The surface this nanobody covers on janus-B-like, a sex-regulated protein from Drosophila, is built mainly from a short helix and a neighbouring loop. Leucine, isoleucine and phenylalanine side chains give it a greasy patch, with lysine, arginine and glutamate close by.

The target sequence is: MCFVRLQTSLRIASNQILRCASQSPGKVLITTPKVAITDGSLNYLLVSIYIHGETLFARTLVRGHKDSHKSLFENFKNDMAEVGLCTKPLGGGMMEVNDKARTIKIKGACQTFGKADHYKAKEILKSFKKYENYKISVRS

The starting nanobody is: EVQLVESGGGLVQPGRSLTLSCAASGFTVSTSFMGWYRQAPGKQRELVAAIFDGYTRYADSVKGRFTISRDNAKNSIYLQMNSLRPEDTALYYCAAYVSSSGDTYWGQGTQVTVSS

Structure prediction before any mutation:
Amino acid sequence: MCFVRLQTSLRIASNQILRCASQSPGKVLITTPKVAITDGSLNYLLVSIYIHGETLFARTLVRGHKDSHKSLFENFKNDMAEVGLCTKPLGGGMMEVNDKARTIKIKGACQTFGKADHYKAKEILKSFKKYENYKISVRS
Amino acid sequence: EVQLVESGGGLVQPGRSLTLSCAASGFTVSTSFMGWYRQAPGKQRELVAAIFDGYTRYADSVKGRFTISRDNAKNSIYLQMNSLRPEDTALYYCAAYVSSSGDTYWGQGTQVTVSS
Repeated sequence: MCFVRLQTSLRIASNQILRCASQSPGKVLITTPKVAITDGSLNYLLVSIYIHGETLFARTLVRGHKDSHKSLFENFKNDMAEVGLCTKPLGGGMMEVNDKARTIKIKGACQTFGKADHYKAKEILKSFKKYENYKISVRS
Repeated sequence: EVQLVESGGGLVQPGRSLTLSCAASGFTVSTSFMGWYRQAPGKQRELVAAIFDGYTRYADSVKGRFTISRDNAKNSIYLQMNSLRPEDTALYYCAAYVSSSGDTYWGQGTQVTVSS
């Protein structure tokens, strides 16, 4: 929970409270980038973020990293929990991102969380400004 | 008591514009996560636009045509709908997530019908 109380304190020495006050759940929910991936061969997940008890404002995001699917989700979950957001893994797979060729290949499945809807992942990538002109392909 | 009252719906021709209003009471819109949802017959309710603390989000199908805004003095949010299409026909709901209560509140909806 990171709502604004009347805070008479704290902390110059505590940047965490300032970050908490500036990182309200609603702000993070709306402003979190749709896509966070890097160049190379990645494990990826579709993840949902939402306010606890309220899924009608939920967003579906693409996250990719060289780390395992499990570690990727746990790190993302922990980051969202610090600002009062719930997360749900919606499945995963692999991506081959080539920024020089402007291509992304989406394939496979995550053993831990199951196979993501790769066409949903493609849709999200194409809607993100950096990747709108990439050739994005889904391989079964 | 939390209350959301929508207004501004109606029957309009394609290409025309409408402005929806949602007046809130029992909580402060400026500190709440609010949005507009719509539900067409036979379809699930879907997010149209959301606003929190000046940040906005839109469904892909309405980007560039619809604008959500907030008037803190009137404790209200609005949806400006331009270049309306038949597929925008739906019952439009105002919704609010009020973090102090942890609950989501809905208005009763206002009908928008886009037809020749």

Every structure and outcome here is computed, so the ranking of variants comes from predictions and not from an assay. Residues are numbered sequentially along each chain, not by an antibody scheme, and belong to the binder unless marked as the target's. Each candidate is made from the running best, initially the starting nanobody.

## Candidate 1: R57N

R57 sits in CDR2. The starting design has no reliable placement on the target, so its contacts are unknown.

The predicted effect of R57N on binding is an improvement, and this becomes the running best. N57 rests against target I30. Target R59 is nearby, so removing a long, positive side chain may relieve charge repulsion.

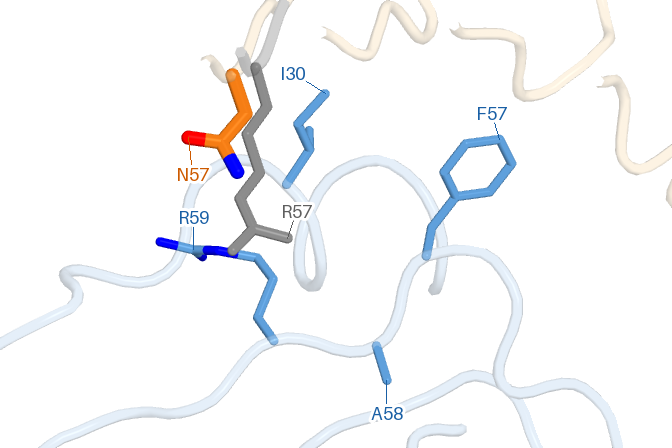
R57N beside target I30, F57, A58 and R59, with the old side chain gray, the new one orange and target residues blue. Dashes in these pictures mark polar contacts in a single prediction; a bond that most other predictions lack is treated as absent in the text.

## Candidate 2: A95W

A95, in CDR3, sets its methyl group against target L56.

Modelled with the target, the A95W variant seems a far weaker binder and is dropped. It finds no dependable pose, probably because tryptophan is too bulky for this spot.

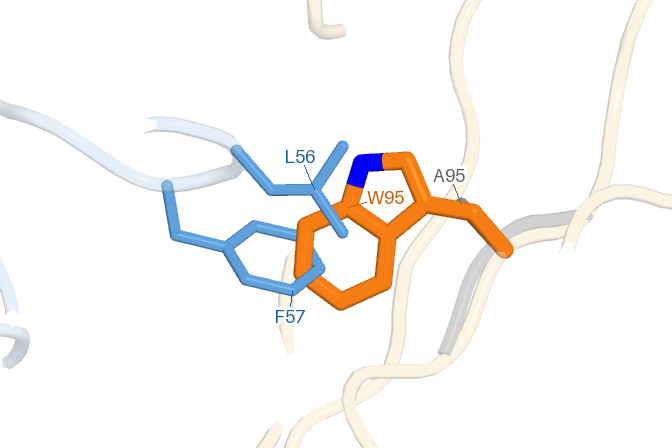
A95W laid onto the earlier design's pose, with target L56 and F57.

## Candidate 3: F52N, T56P and D103G

In CDR2, F52 lies against target G26 and K27, while T56 grazes target I30. D103, in CDR3, has no consistent partner.

Together, the replacements seem to hurt predicted binding badly and are discarded. The complex becomes uncertain. Losing the aromatic ring or constraining the backbone with proline could be responsible, but the effects cannot be separated.

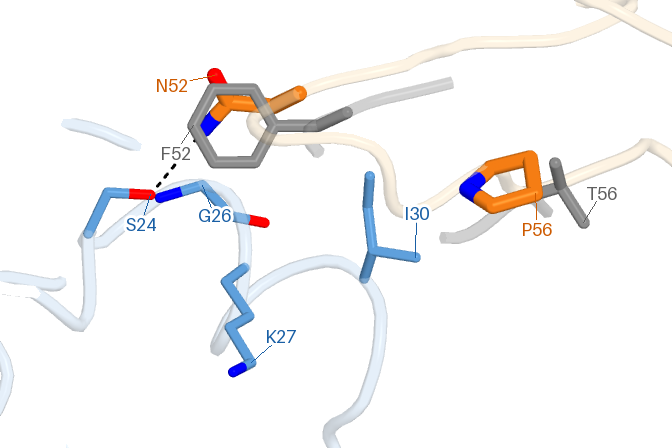
F52N and T56P with target S24, G26, K27 and I30.

## Candidate 4: M34Q

M34, in CDR1, only brushes target F57.

The modelled interface after M34Q is plausibly less stable, so methionine stays. No clear pose emerges. This side chain usually points into a nanobody's core, where a polar glutamine might unsettle the support for CDR1.

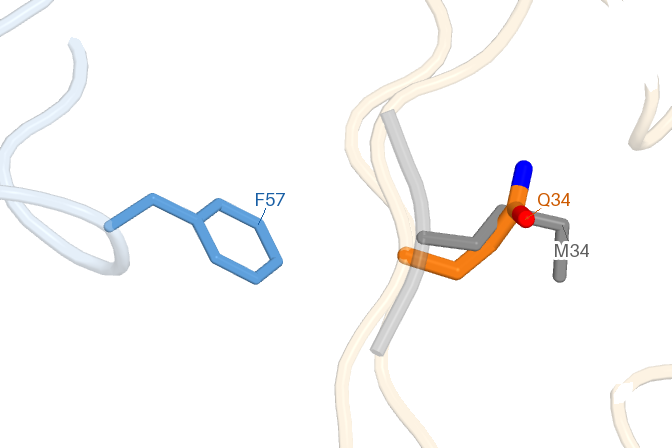
M34Q with target F57.

## Candidate 5: N57L, A95F and T104R

N57 contacts target I30, and A95 contacts target L56. T104, in CDR3, also leans on that leucine and hydrogen-bonds to target E54.

Against the running best, the computed effect is a large reduction in binding, and none is kept. The binder has no convincing placement. Two larger side chains may crowd target L56, though no single replacement can be blamed.

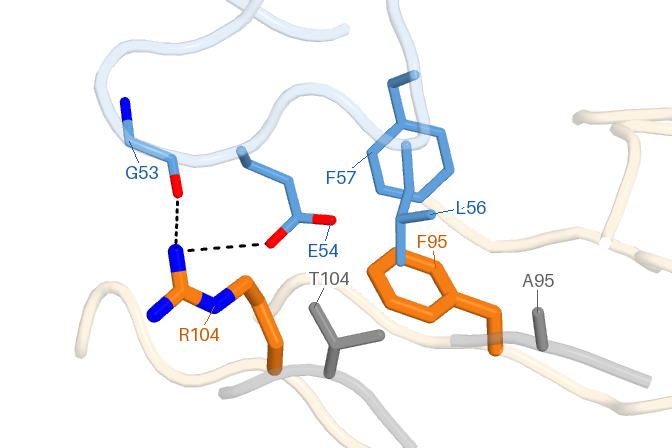
T104R and A95F with target G53, E54, L56 and F57.

## Candidate 6: N57W

Tryptophan replaces the small amide that meets target I30.

In the model, this variant appears to be a weaker binder, and asparagine stays. Its position on the target is unresolved, perhaps because a broad, rigid ring fits poorly near target I30 and R59.

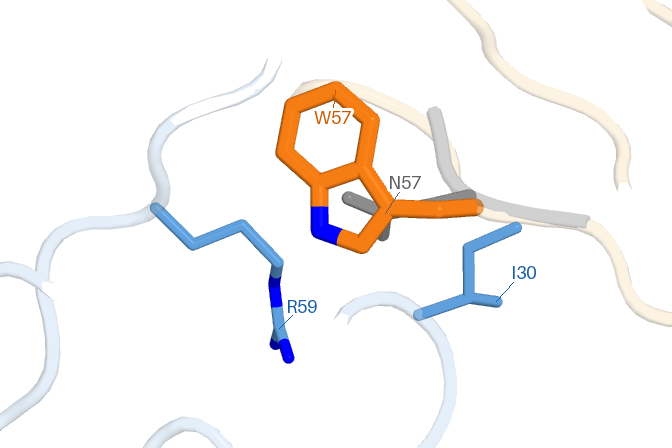
N57W with target I30 and R59.

## Candidate 7: T104S

T104 hydrogen-bonds to target E54 and touches target L56. Serine keeps the hydroxyl and omits the methyl group.

T104S seems to help predicted binding greatly, giving a new running best. S104 holds the bond to target E54 but leaves target L56, while N57 gains a hydrogen bond to the backbone of target I30. A smaller residue may let the whole binder settle more comfortably.

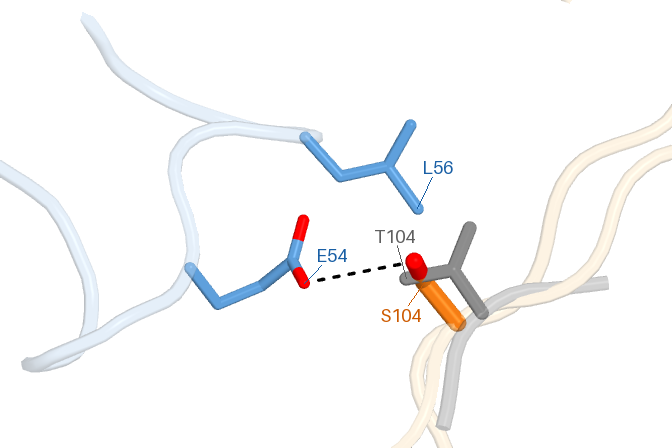
T104S with target E54 and L56.

## Candidate 8: F33Y, M34A and Y55N

F33, in CDR1, nestles among target G26, L29, I30 and F57, and M34 skims the last of these. Y55, in CDR2, lies along target K27 and T31.

The computed interface is plausibly far less stable, so all three are set aside. There is no trustworthy pose to inspect. A hydroxyl in a greasy site or a cavity in the binder's core could each contribute.

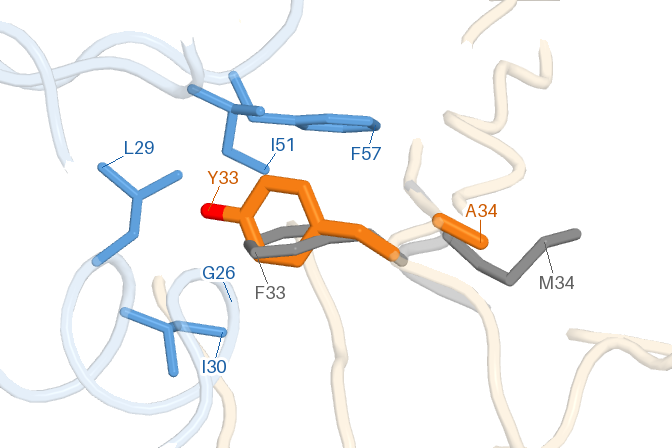
F33Y and M34A with target G26, L29, I30, I51 and F57.

## Candidate 9: F33L, N57M and S104G

F33 contacts target G26, L29, I30 and F57. N57 touches target I30 and bonds to its backbone, and S104 bonds to target E54.

The predicted effect on binding is an improvement, and all three enter the running best. L33 meets target I30 and F57, M57 spans target I30 and R59, and G104 bonds to target E54 through its own backbone.

Elsewhere, framework Y37 moves its hydrogen bond from the backbone of target L56 to that of target F57, and now rests against that residue. Y55 gains a bond to target K27, while F52 loses touch with target I30. Flexible hydrophobic side chains and less bulk may improve the fit, but the credit is shared.

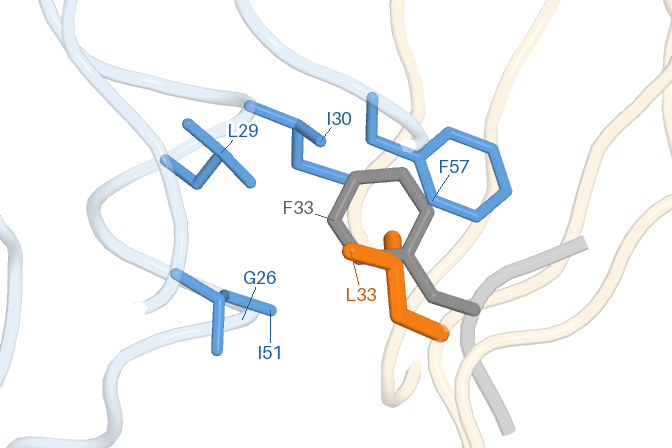
F33L with target G26, L29, I30, I51 and F57.

## Candidate 10: G35W

G35, in CDR1, makes glancing contact with target F57.

The modelled G35W variant looks like a much weaker binder and is dropped. It has no settled pose, likely because tryptophan claims space that target F57 needs.

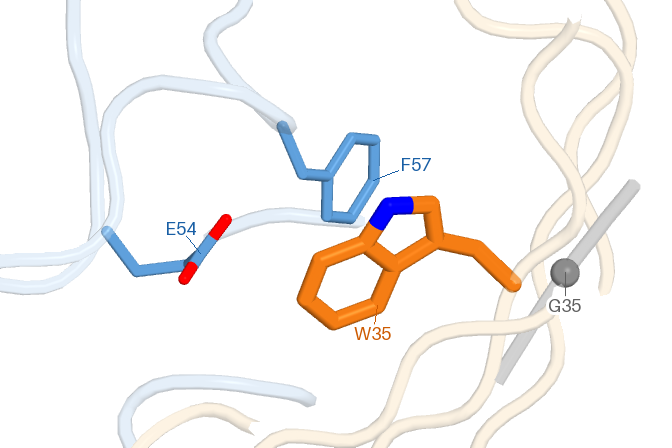
G35W with target E54 and F57.

## Candidate 11: D103G

In the running best, D103 just reaches target E54.

D103G seems not to matter for predicted binding, and aspartate stays. Glycine makes the same faint contact, suggesting that the side chain contributes little. That points suspicion in candidate 3 toward the CDR2 replacements, although the background differs.

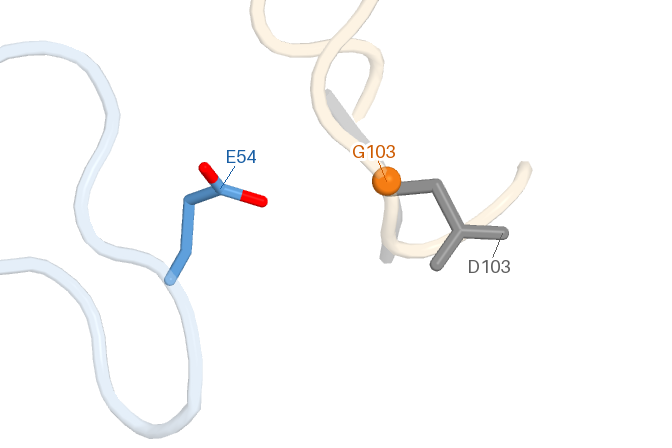
D103G with target E54.

## Candidate 12: F52D, M57N and G102P

F52 covers target S24, G26 and K27, and M57 contacts target I30 and R59. G102, in CDR3, makes no lasting contact.

The predicted interface is plausibly much less stable, and the running best stands. D52 still touches target G26 and K27, and hydrogen-bonds to target S24 and the backbone of target K27. N57 regains its bond to target I30 but misses target R59. P102 grazes target H52, G53 and E54, and L33 picks up target G26. The new hydrogen bonds may not repay the loss of hydrophobic cover, and proline could also strain CDR3.

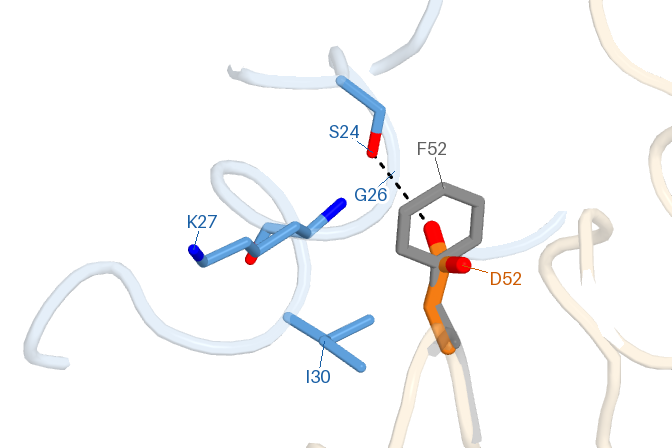
F52D with target S24, G26, K27 and I30.

## Candidate 13: Y105D

Y105, in CDR3, has only marginal contact with target L56.

The expected effect of Y105D is a large reduction in binding, so tyrosine stays. D105 has no regular target partner. So small a contact change does not explain the result, though the ring may help shape CDR3.

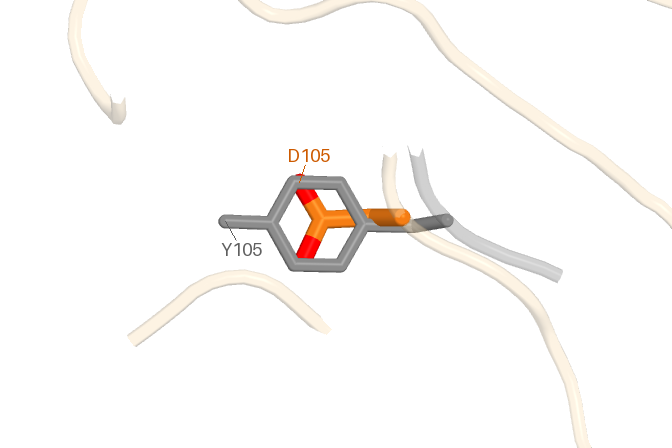
Y105D, with no target residue close enough to be drawn.

## Candidate 14: F52Y, A95Y and Y105Q

F52 lies over target S24, G26 and K27. A95 sits against target L56, which Y105 brushes.

Modelled in complex, this variant is seemingly a far weaker binder and is discarded. Y52 adds a hydrogen bond to target S24, Y95 bonds to target E54 and contacts target L56 and F57, and Q105 has no steady partner. Meanwhile, Y37 shifts from target F57 back to the backbone of target L56, and framework D60 loses its bond to target S127. Bulk at 95 may displace the binder, though losing Y105 could matter as much.

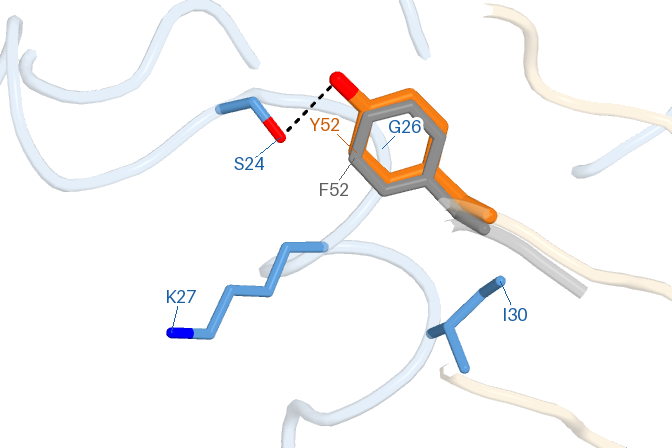
F52Y with target S24, G26, K27 and I30.

## Candidate 15: Y55N

Y55 hydrogen-bonds to target K27 and lies against target K27, I30 and T31.

Y55N appears to leave predicted binding about the same and is not carried forward. N55 keeps contact with target K27 and T31, so the lost bond and the reach to target I30 are probably dispensable.

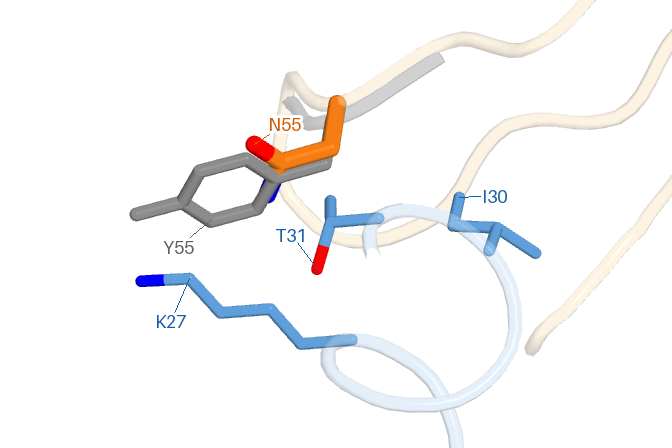
Y55N with target K27, I30 and T31.

## Candidate 16: L33Y

L33 touches target I30 and F57, linking helix and loop.

The modelled interface after L33Y is plausibly far less stable, and leucine stays. No reliable pose remains, as with the tyrosine in candidate 8. Phenylalanine fits here in earlier variants, so the added hydroxyl may be more troublesome than the ring.

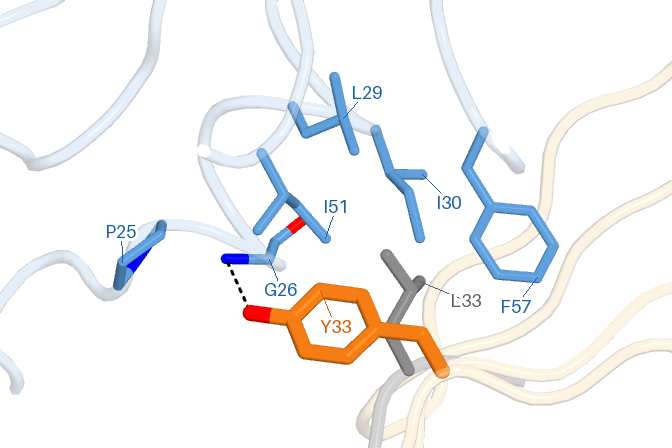
L33Y with target P25, G26, L29, I30, I51 and F57.

## What this target wants

The overall best is candidate 9, which differs from the start by F33L, R57M and T104G. It has a confidently modelled interface and is predicted to bind far better.

Its sequence is: EVQLVESGGGLVQPGRSLTLSCAASGFTVSTSLMGWYRQAPGKQRELVAAIFDGYTMYADSVKGRFTISRDNAKNSIYLQMNSLRPEDTALYYCAAYVSSSGDGYWGQGTQVTVSS

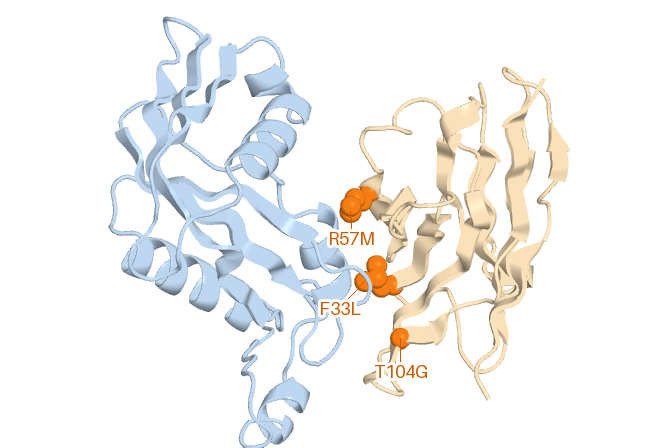
The final complex, with the target pale blue, the binder pale orange and side chains that differ from the start as orange spheres.

The predictions favor hydrophobic cover for target I30, L56 and F57. L33 and M57 meet the isoleucine; Y37, A95 and W106 meet the leucine; and L33, Y37, L47, A50 and Y97 surround the phenylalanine. F52 lays an aromatic ring over the start of the helix. Polar links complete the interface, with D60 forming a salt bridge to target K34 and a small residue at 104, serine or glycine, bonding to target E54.

They also favor keeping binder positions 35 and 95 small, and retaining M34 and Y105 despite their slight contacts, while 55 and 103 tolerate the replacements tried. They disfavor tyrosine at 33, arginine or tryptophan at 57 and, on evidence from combined replacements only, small polar residues at 52.